# Reading the interface between a minibinder and purine nucleoside phosphorylase

The target is a purine nucleoside phosphorylase from Bacillota, or possibly one domain of it. The binder is a 63-residue minibinder.

Target sequence: MILVSACLFGVNCRYDGKNSLSEQLREFLKNHDFVLACPEELGGKPTPREPNEIINGTGKDVLEGKARIKSKKGEDSTEEFLKGAYKALEIAKENKCEFAILKSKSPSCGYGRIYNGEFNGDKIRGNGVTAELLSQNGIKVFTEENLEEFFKEYEMHKS

Starting binder: QPRFANLRKAIEYLRLVLSDERIAEYLRRQPDPDATGYRIYMLGRRAEDEEELKEALRAFVAQ

The predicted pose of the binder on its target:
């Protein structure tokens, strides 16, 4: 089973009410079992909503209580992001997900690179809160930016 | 049977407030049943108890 960020399947759940549809991924998923999640919506954030970034850290730091997640206007959303991350982990465990395909760069779903907390388009190395939590729990995380690597790993895992 | 686990679970939620016949009619009328199914799934995942879920489902399907 594959957990997929809902916006990559074409669901309008991004902060601005748009999607990040990946046609290649959606075509692949026609023949494979999957579950969609939007961790920000799971944590109680509406759509549309204010954009958020992790302030002075990464998702690992948020999970450790060392960093916060704030909107561009300064509203603290750390608890909602944590709640959403743990709910996404619940969904992944219930569906026995071995893989997750998450939206790149997001404070929740980013893997490898995320926005730096200055709302200026700049990025740092690190994971979003959900991506980090899933990875710490043995789920192999990819993004829409490395689908070819996911396809290779998935085919090797296929029985 | 859909390979889309969210839709399967959304149908289970809808059975709390609709008959199977009414579920089929409701989904057939949706312009995008997968998106509708995802939204119903999200109501179920966010609700704290069954009565809250039933109220949310009744309101959602009445739109």
């Amino acid at each position: 089973m594959i957990l997929v960020s809902a916006c990559l399947f074409g669901v309008n759940c991004r902060y601005d009410g748009k999607n990040s549809l990946s046609e290649q991924l959606r075509e692949f998923l026609k023949n494979h079992d999957f579950v969609l999640a939007c961790p920000e919506e799971l944590g109680g954030k509406p759509t549309p909503r204010e954009p958020n970034e992790i302030i002075n850290g990464t998702g690992k730091d948020v999970l450790e209580g060392k960093a916060r997640i704030k909107s561009k206007k300064g509203e603290d959303s750390t608890e909602e992001f944590l709640k959403g991350a743990y709910k996404a982990l619940e969904i992944a465990k219930e569906n026995k997900c071995e893989f997750a395909i998450l939206k790149s760069k997001s404070p929740s779903c980013g893997y490898g690179r995320i926005y730096n907390g200055e709302f200026n388009g700049d990025k740092i190395r690190g994971n979003g809160v959900t991506a980090e939590l899933l990875s710490q729990n043995g789920i192999k995380v990819f993004t829409e930016e490395n689908l070819e690597e996911f396809f290779k790993e998935y085919e090797m895992h296929k029985s | 049977q859909p390979r889309f686990a969210n839709l399967r679970k959304a149908i289970e939620y809808l059975r709390l407030v609709l008959s199977d016949e009414r579920i089929a009619e409701y989904l057939r009328r949706q312009p995008d049943p997968d998106a509708t199914g995802y939204r119903i799934y999200m109501l179920g995942r966010r609700a704290e108890d069954e009565e809250e879920l039933k109220e949310a489902l009744r309101a959602f399907v009445a739109q």

The target's site includes a strand carrying F34, V35 and L36, a loop running from G10 to C13, and helical residues including E41, L42 and I91. The starting binder meets the strand with its opening loop and the beginning of helix 1, and lays helix 3 across the rest.

All structures and outcomes here are computed: prediction, not measurement, decides each ranking. Each mutant is made from, and compared with, the best design so far, called the incumbent.

## 1. N6→Y

What happens when tyrosine replaces the binder's N6, early in helix 1?

Result: The mutant ranks lower. Asparagine rests against target V35 and L36 and hydrogen-bonds to the L36 backbone. The mutant cannot be placed reliably, perhaps because a large ring cannot reproduce that close polar contact.

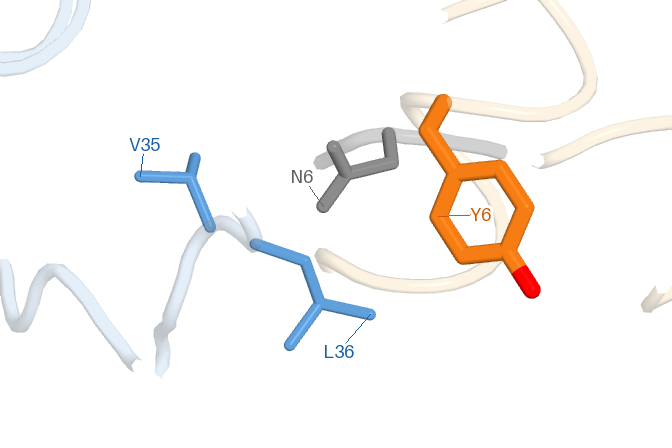
N6→Y beside target V35 and L36, with the old side chain gray, the new one orange and target residues blue. Throughout, dashed lines are the polar contacts of just the one model drawn; a bond that most other predictions lack is treated as absent in the text.

## 2. Y38→H and R45→K

How does helix 3 fare with a smaller ring and a different positive side chain?

Result: The pair is computed to be unfavorable. In the incumbent, Y38 touches target A6, V11 and L36 and bonds to the C38 backbone, while binder R45 forms salt bridges with target E90 and E94. The mutant's position is uncertain, and neither edit can be blamed alone.

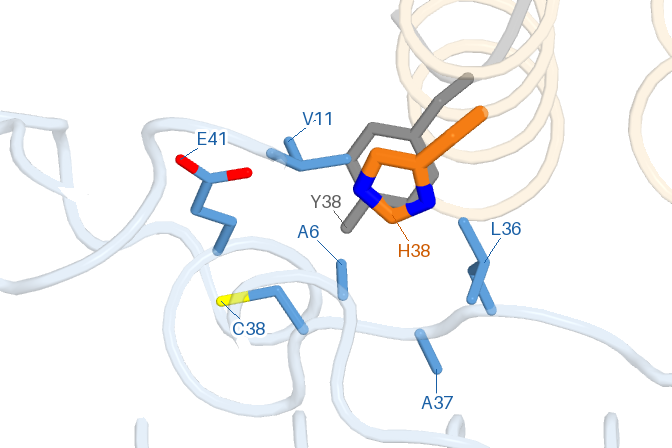
Y38→H among target A6, V11, L36 and C38.

## 3. R8→L and R46→H

What follows from exchanging arginines in helices 1 and 3 for leucine and histidine?

Result: The modelled interface improves, and both edits are carried forward. Binder R46 only grazes target E41, whereas H46 settles against target L42. Position 8 makes no consistent contact either way. Elsewhere, binder D32 gains a salt bridge to target R26 and binder D34 meets target F9, although R45 loses a backbone hydrogen bond with target K87. A compact ring may suit the leucine surface, but an indirect effect of L8 remains possible.

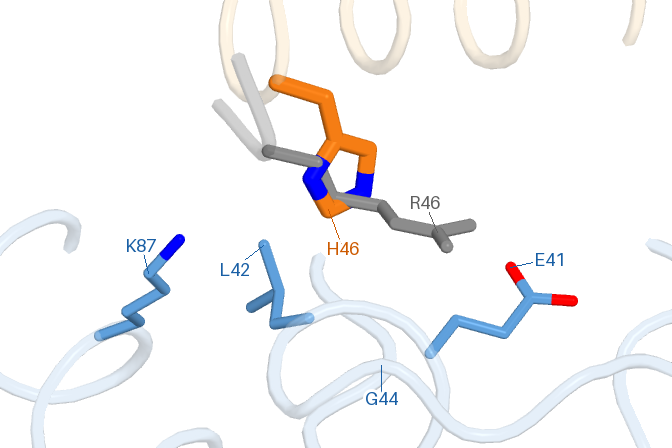
R46→H near target E41, L42, G44 and K87.

## 4. N6→L and H46→R

What if leucine occupies binder position 6 while arginine returns to 46?

Result: Predicted binding is greatly reduced, with no dependable bound arrangement. Leucine's side chain cannot make asparagine's hydrogen bond to target L36, and the histidine ring lying on target L42 is gone too. Either loss could contribute.

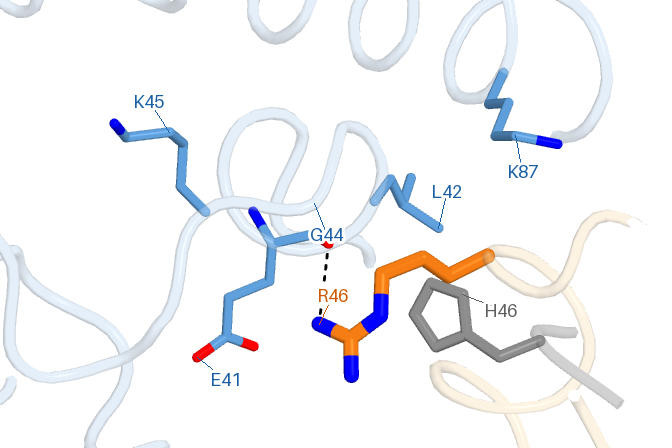
H46→R near target E41, L42, G44 and K45.

## 5. F4→V and R39→H

How does the binder respond to valine in its opening loop and histidine in helix 3?

Result: It ranks far lower, and its placement is unclear. The incumbent's F4 covers target F34 and L36, while its R39 bonds to the target's N12 backbone and pairs with E41. Histidine, shorter and mostly neutral, probably cannot do both of arginine's jobs, though its effect is not isolated.

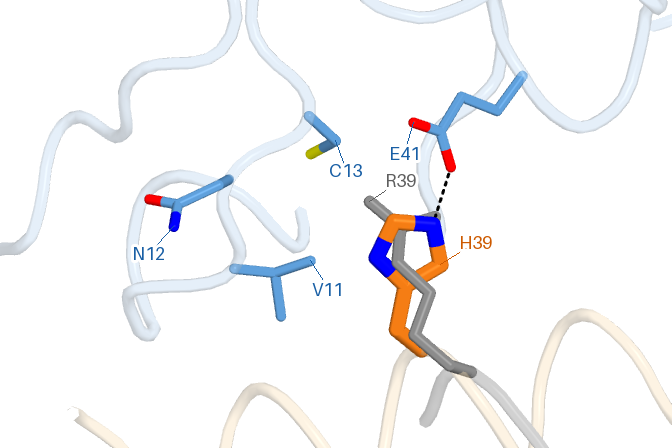
R39→H beside target V11, N12, C13 and E41.

## 6. N6→L and Y38→R

What does leucine at position 6 do alongside arginine at 38?

Result: Together they are predicted to impair binding severely. No trustworthy complex emerges, so the reason is an inference: the edits remove the amide that bonds to target L36 and bring a charge to the nonpolar patch of target A6, V11 and L36.

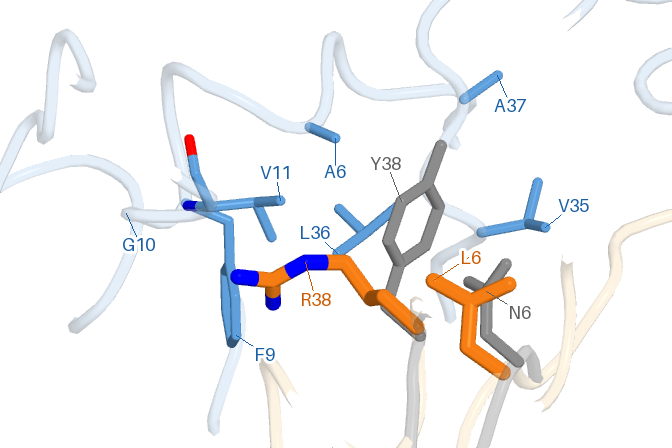
Y38→R and N6→L laid onto the incumbent's pose, near target A6, V11, V35 and L36.

## 7. R45→Y and H46→Y

What comes of adjacent tyrosines in helix 3?

Result: The modelled interface deteriorates. Binder R45 gives up its salt bridges to target E90 and E94, and the pose shifts, with Y45 on target V35. Y46 touches target L42 and hydrogen-bonds to E41. Helix 3 gains further contacts, but binder R3 and F4 lose interactions with target D33 and F34. The gains apparently do not repay the losses.

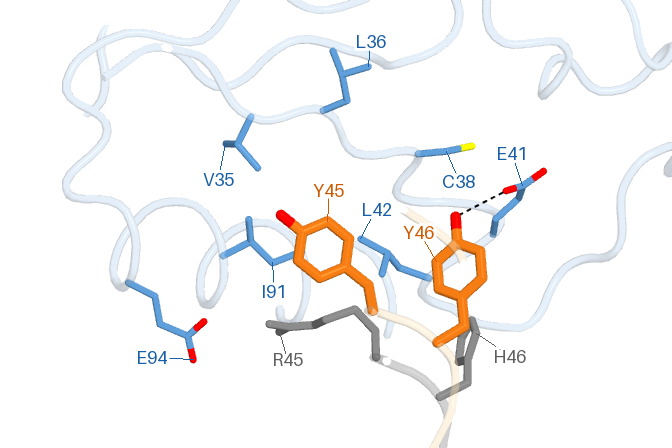
R45→Y and H46→Y with target V35, E41, L42, I91 and E94.

## 8. N6→V and D32→E

What if valine enters helix 1 while an acidic loop residue grows by one carbon?

Result: The combination is computed to be strongly unfavorable, and the binder's location is unresolved. Glutamate keeps the charge that D32 offers target R26, but valine lacks the amide that N6 offers target L36. Chemistry casts more suspicion on valine, without settling the matter.

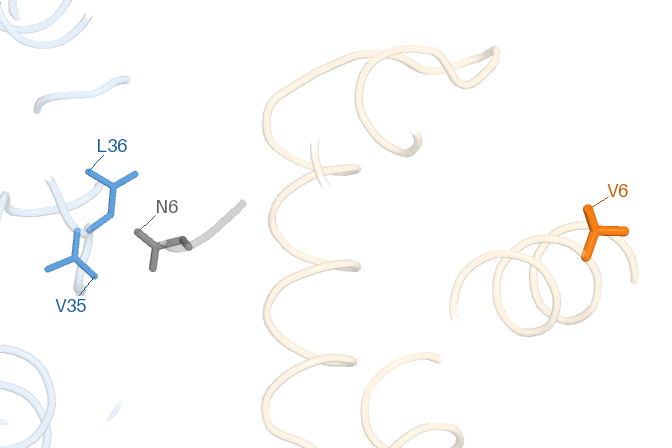
N6→V laid onto the incumbent's pose, beside target V35 and L36.

## 9. F4→S

What happens when the opening loop's phenylalanine shrinks to serine?

Result: Predicted binding is greatly improved, and this mutant becomes the incumbent. Serine still touches target F34 but no longer L36. Binder Y38 gains contact with target A37, and its hydrogen bond moves from the target's C38 backbone to E41. Binder R3 loses its salt bridge to target D33 and its backbone bond to F34. Removing the ring may let the binder seat differently, though the contacts do not readily explain so large a gain.

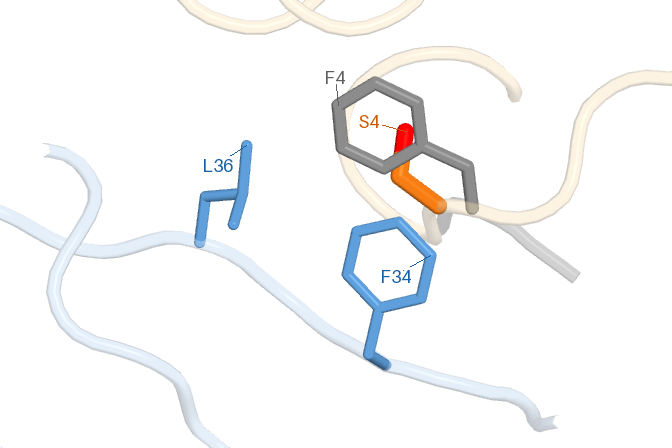
F4→S beside target F34 and L36.

## 10. A5→T and N6→E

How do threonine and glutamate fare at the beginning of helix 1?

Result: The mutant ranks far lower and has no reliable docked position. The incumbent's A5 pairs backbone to backbone with target F34 and touches V35, while its N6 bonds to target L36. Such a close approach may leave little room for a branched side chain or a longer, charged one.

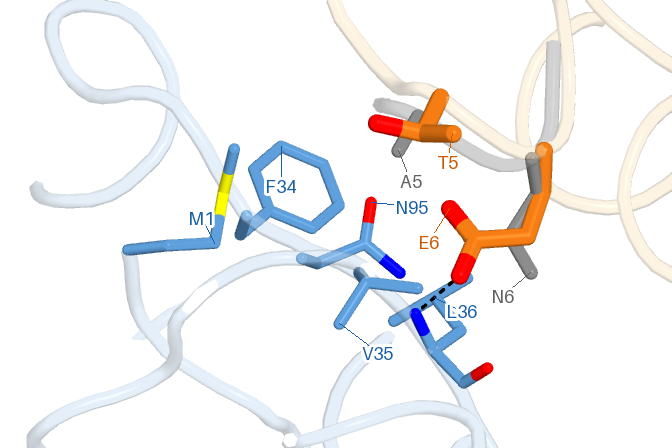
A5→T and N6→E along target F34, V35 and L36.

## 11. A35→I and R45→Q

What if helix 3 gains nonpolar bulk at 35 and drops the charge at 45?

Result: The edits are predicted to improve binding, and both join the incumbent. Where alanine only brushes target V11, isoleucine reaches F9, G10 and V11. Glutamine leans on target L42, giving up arginine's contact with I91 and its salt bridges to E90 and E94. Binder Y38 also leaves target A37. Added nonpolar burial is a plausible cause, but the edits are not separated.

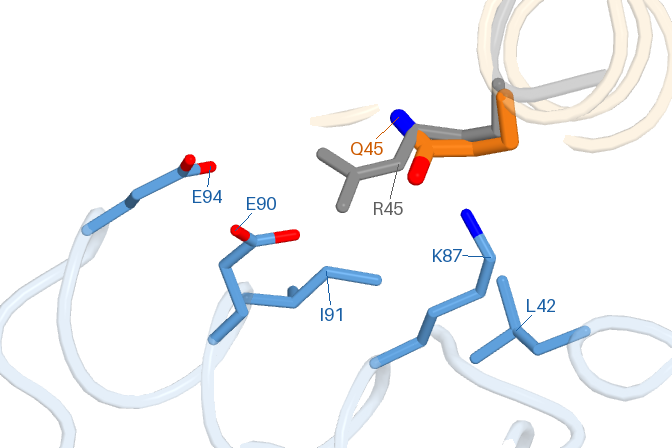
R45→Q among target L42, E90, I91 and E94.

## 12. Y41→F and H46→N

What changes when helix 3 loses a hydroxyl at 41 and a ring at 46?

Result: Predicted binding is essentially unchanged, and the incumbent stays. Phenylalanine meets target I91 as tyrosine does. N46 keeps neither histidine's contact with target L42 nor the hydrogen bond it now makes to the target's E41 backbone, suggesting that these are dispensable here.

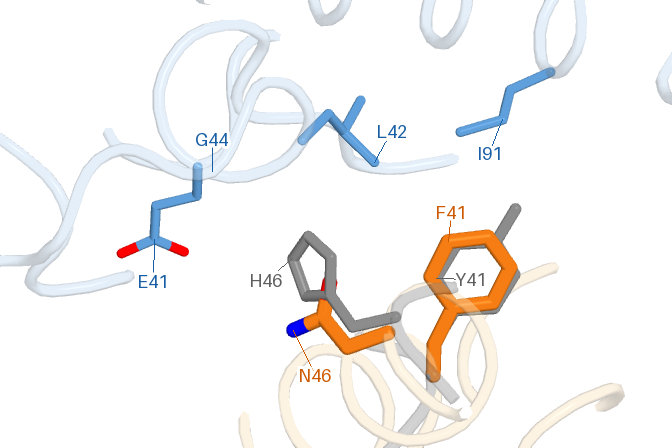
Y41→F and H46→N with target E41, L42 and I91.

## 13. Y38→D

What does aspartate alone do at binder position 38?

Result: The modelled interface deteriorates sharply. Aspartate still touches target V11 and L36, but loses A6 and the hydrogen bond to E41. Binder R39 also loses its bond to target N12. A short carboxylate probably fills this nonpolar patch poorly and may be repelled by target E41.

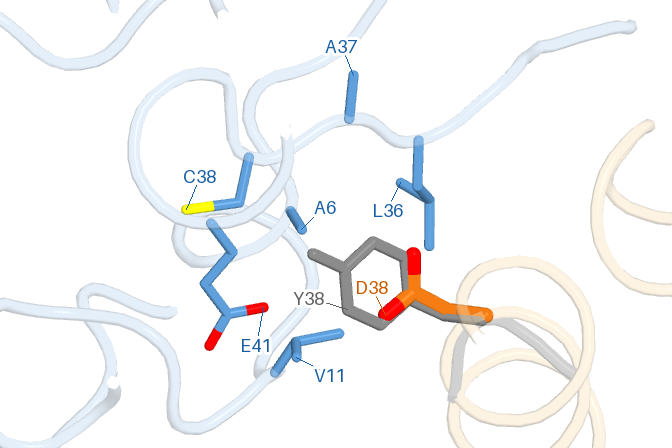
Y38→D among target A6, V11, L36 and E41.

## 14. N6→L

How does leucine at position 6 behave with no accompanying edit?

Result: It ranks far lower. Leucine lies against target V35 and L36, but the hydrogen bond to the L36 backbone disappears. Binder Q45 meanwhile trades contact with target L42 for a bond to K87. Since leucine and asparagine are similarly shaped, the polar amide appears to be what matters.

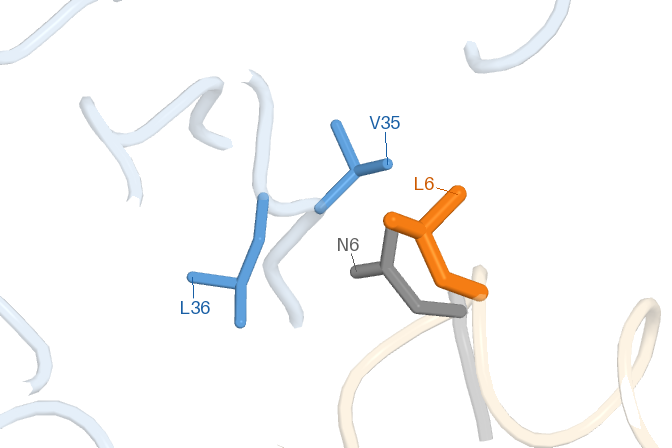
N6→L beside target V35 and L36.

## 15. N6→S and Y38→H

What about smaller side chains at 6 and 38 that can still form hydrogen bonds?

Result: Predicted binding is much reduced. Serine keeps the bond to the target's L36 backbone but loses the packing against that residue. Histidine contacts target A6, V11, L36 and A37 without bonding to E41. Each position may need packing and a hydrogen bond together, although either edit could account for the drop.

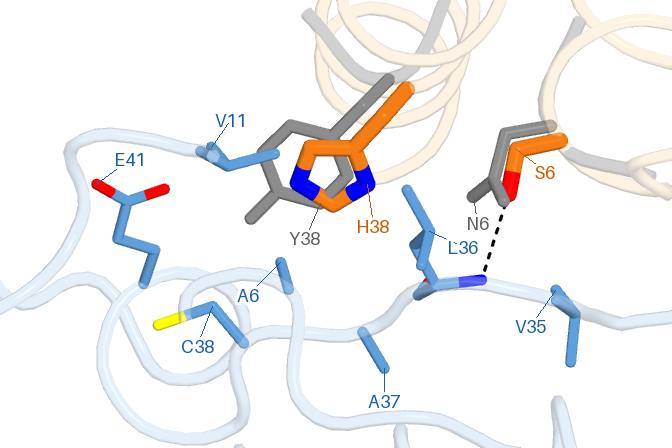
N6→S and Y38→H with target A6, V11, L36, A37 and E41.

## 16. R3→H and Y41→F

What follows from histidine in the opening loop and phenylalanine in helix 3?

Result: The mutant ranks about level with the incumbent and is not kept. Either residue at binder position 3 only skims target F34, and either ring at 41 rests on target I91. The tyrosine hydroxyl again seems to add little.

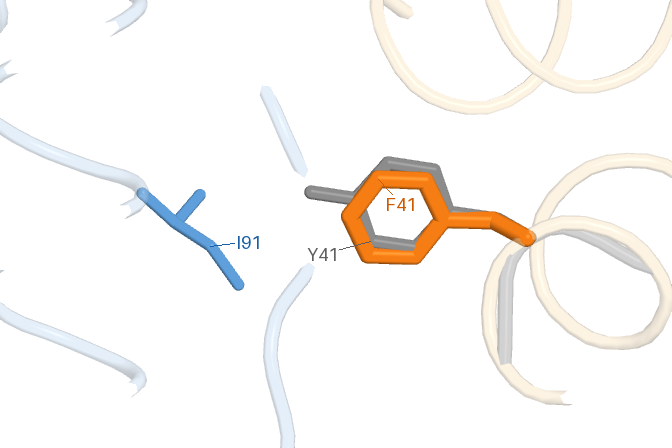
Y41→F beside target I91.

## 17. S4→R

What happens when the loop's small serine becomes a long, charged arginine?

Result: The edit is computed to be roughly neutral, so serine stays. Arginine likewise touches target F34, and binder R3 picks up contacts with target M1 and D33 to no evident benefit. Small size alone therefore seems not to explain serine's advantage over phenylalanine.

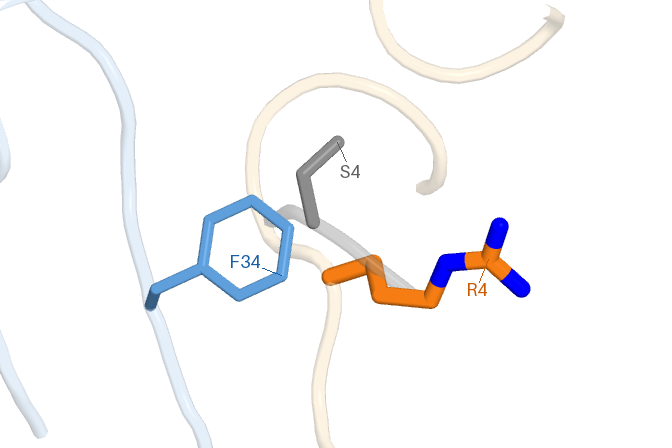
S4→R beside target F34.

## 18. M42→W and Q45→Y

How does helix 3 fare with large aromatic rings at 42 and 45?

Result: The pair is predicted to impair binding. Methionine fits against target E41 and L42, which tryptophan scarcely contacts. Y45 spreads over target L42, K87 and I91 and bonds to E90, but binder H46 loses its bond to target E41 and binder P2 leaves target N31. Flexible methionine may fit better than a rigid ring, though tyrosine could share the blame.

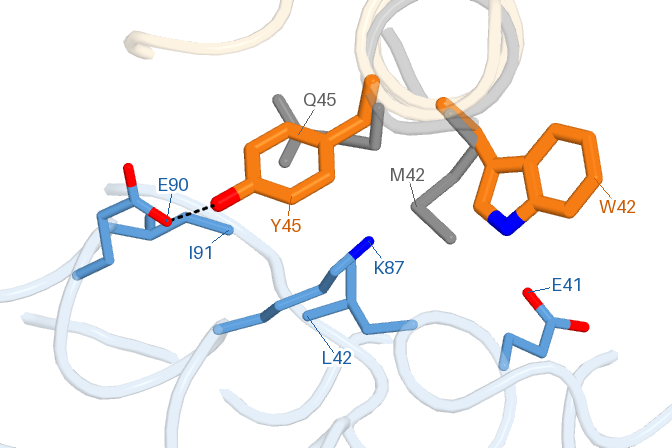
M42→W and Q45→Y with target E41, L42, K87, E90 and I91.

## What the target wants

The best design is mutant 11, which carries F4→S, R8→L, A35→I, R45→Q and R46→H. It ranks far higher than the start, and its interface is predicted with confidence.

Final binder: QPRSANLLKAIEYLRLVLSDERIAEYLRRQPDPDITGYRIYMLGQHAEDEEELKEALRAFVAQ

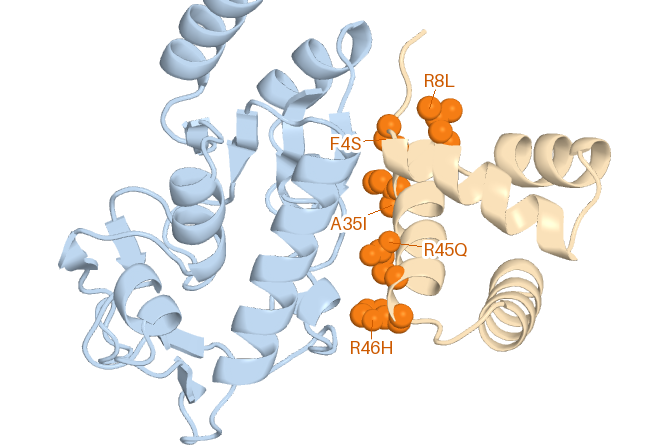
The whole final complex, with the target pale blue, the binder pale orange and side chains that differ from the start as orange spheres.

Along the target's strand, the predictions favor binder A5 pairing with the target's F34 backbone and, most clearly, asparagine at 6, which both touches and hydrogen-bonds to target L36. Every mutant replacing it ranks lower. At binder position 4, serine is preferred to phenylalanine, and arginine does about as well as serine.

In helix 3, the predictions favor tyrosine at 38, covering target A6, V11 and L36 while bonding to E41. Paired edits give more tentative support to nonpolar isoleucine at 35 against target F9 to V11, arginine at 39 linking target N12 and E41, and flexible methionine at 42. Binder position 41 accepts tyrosine or phenylalanine, 45 needs no positive charge, and 3 and 46 tolerate some variation.

The choices to avoid, by these predictions, are a nonpolar or bulky residue at binder position 6, a short acid at 38 and, less certainly, pairs of large new rings among 42, 45 and 46.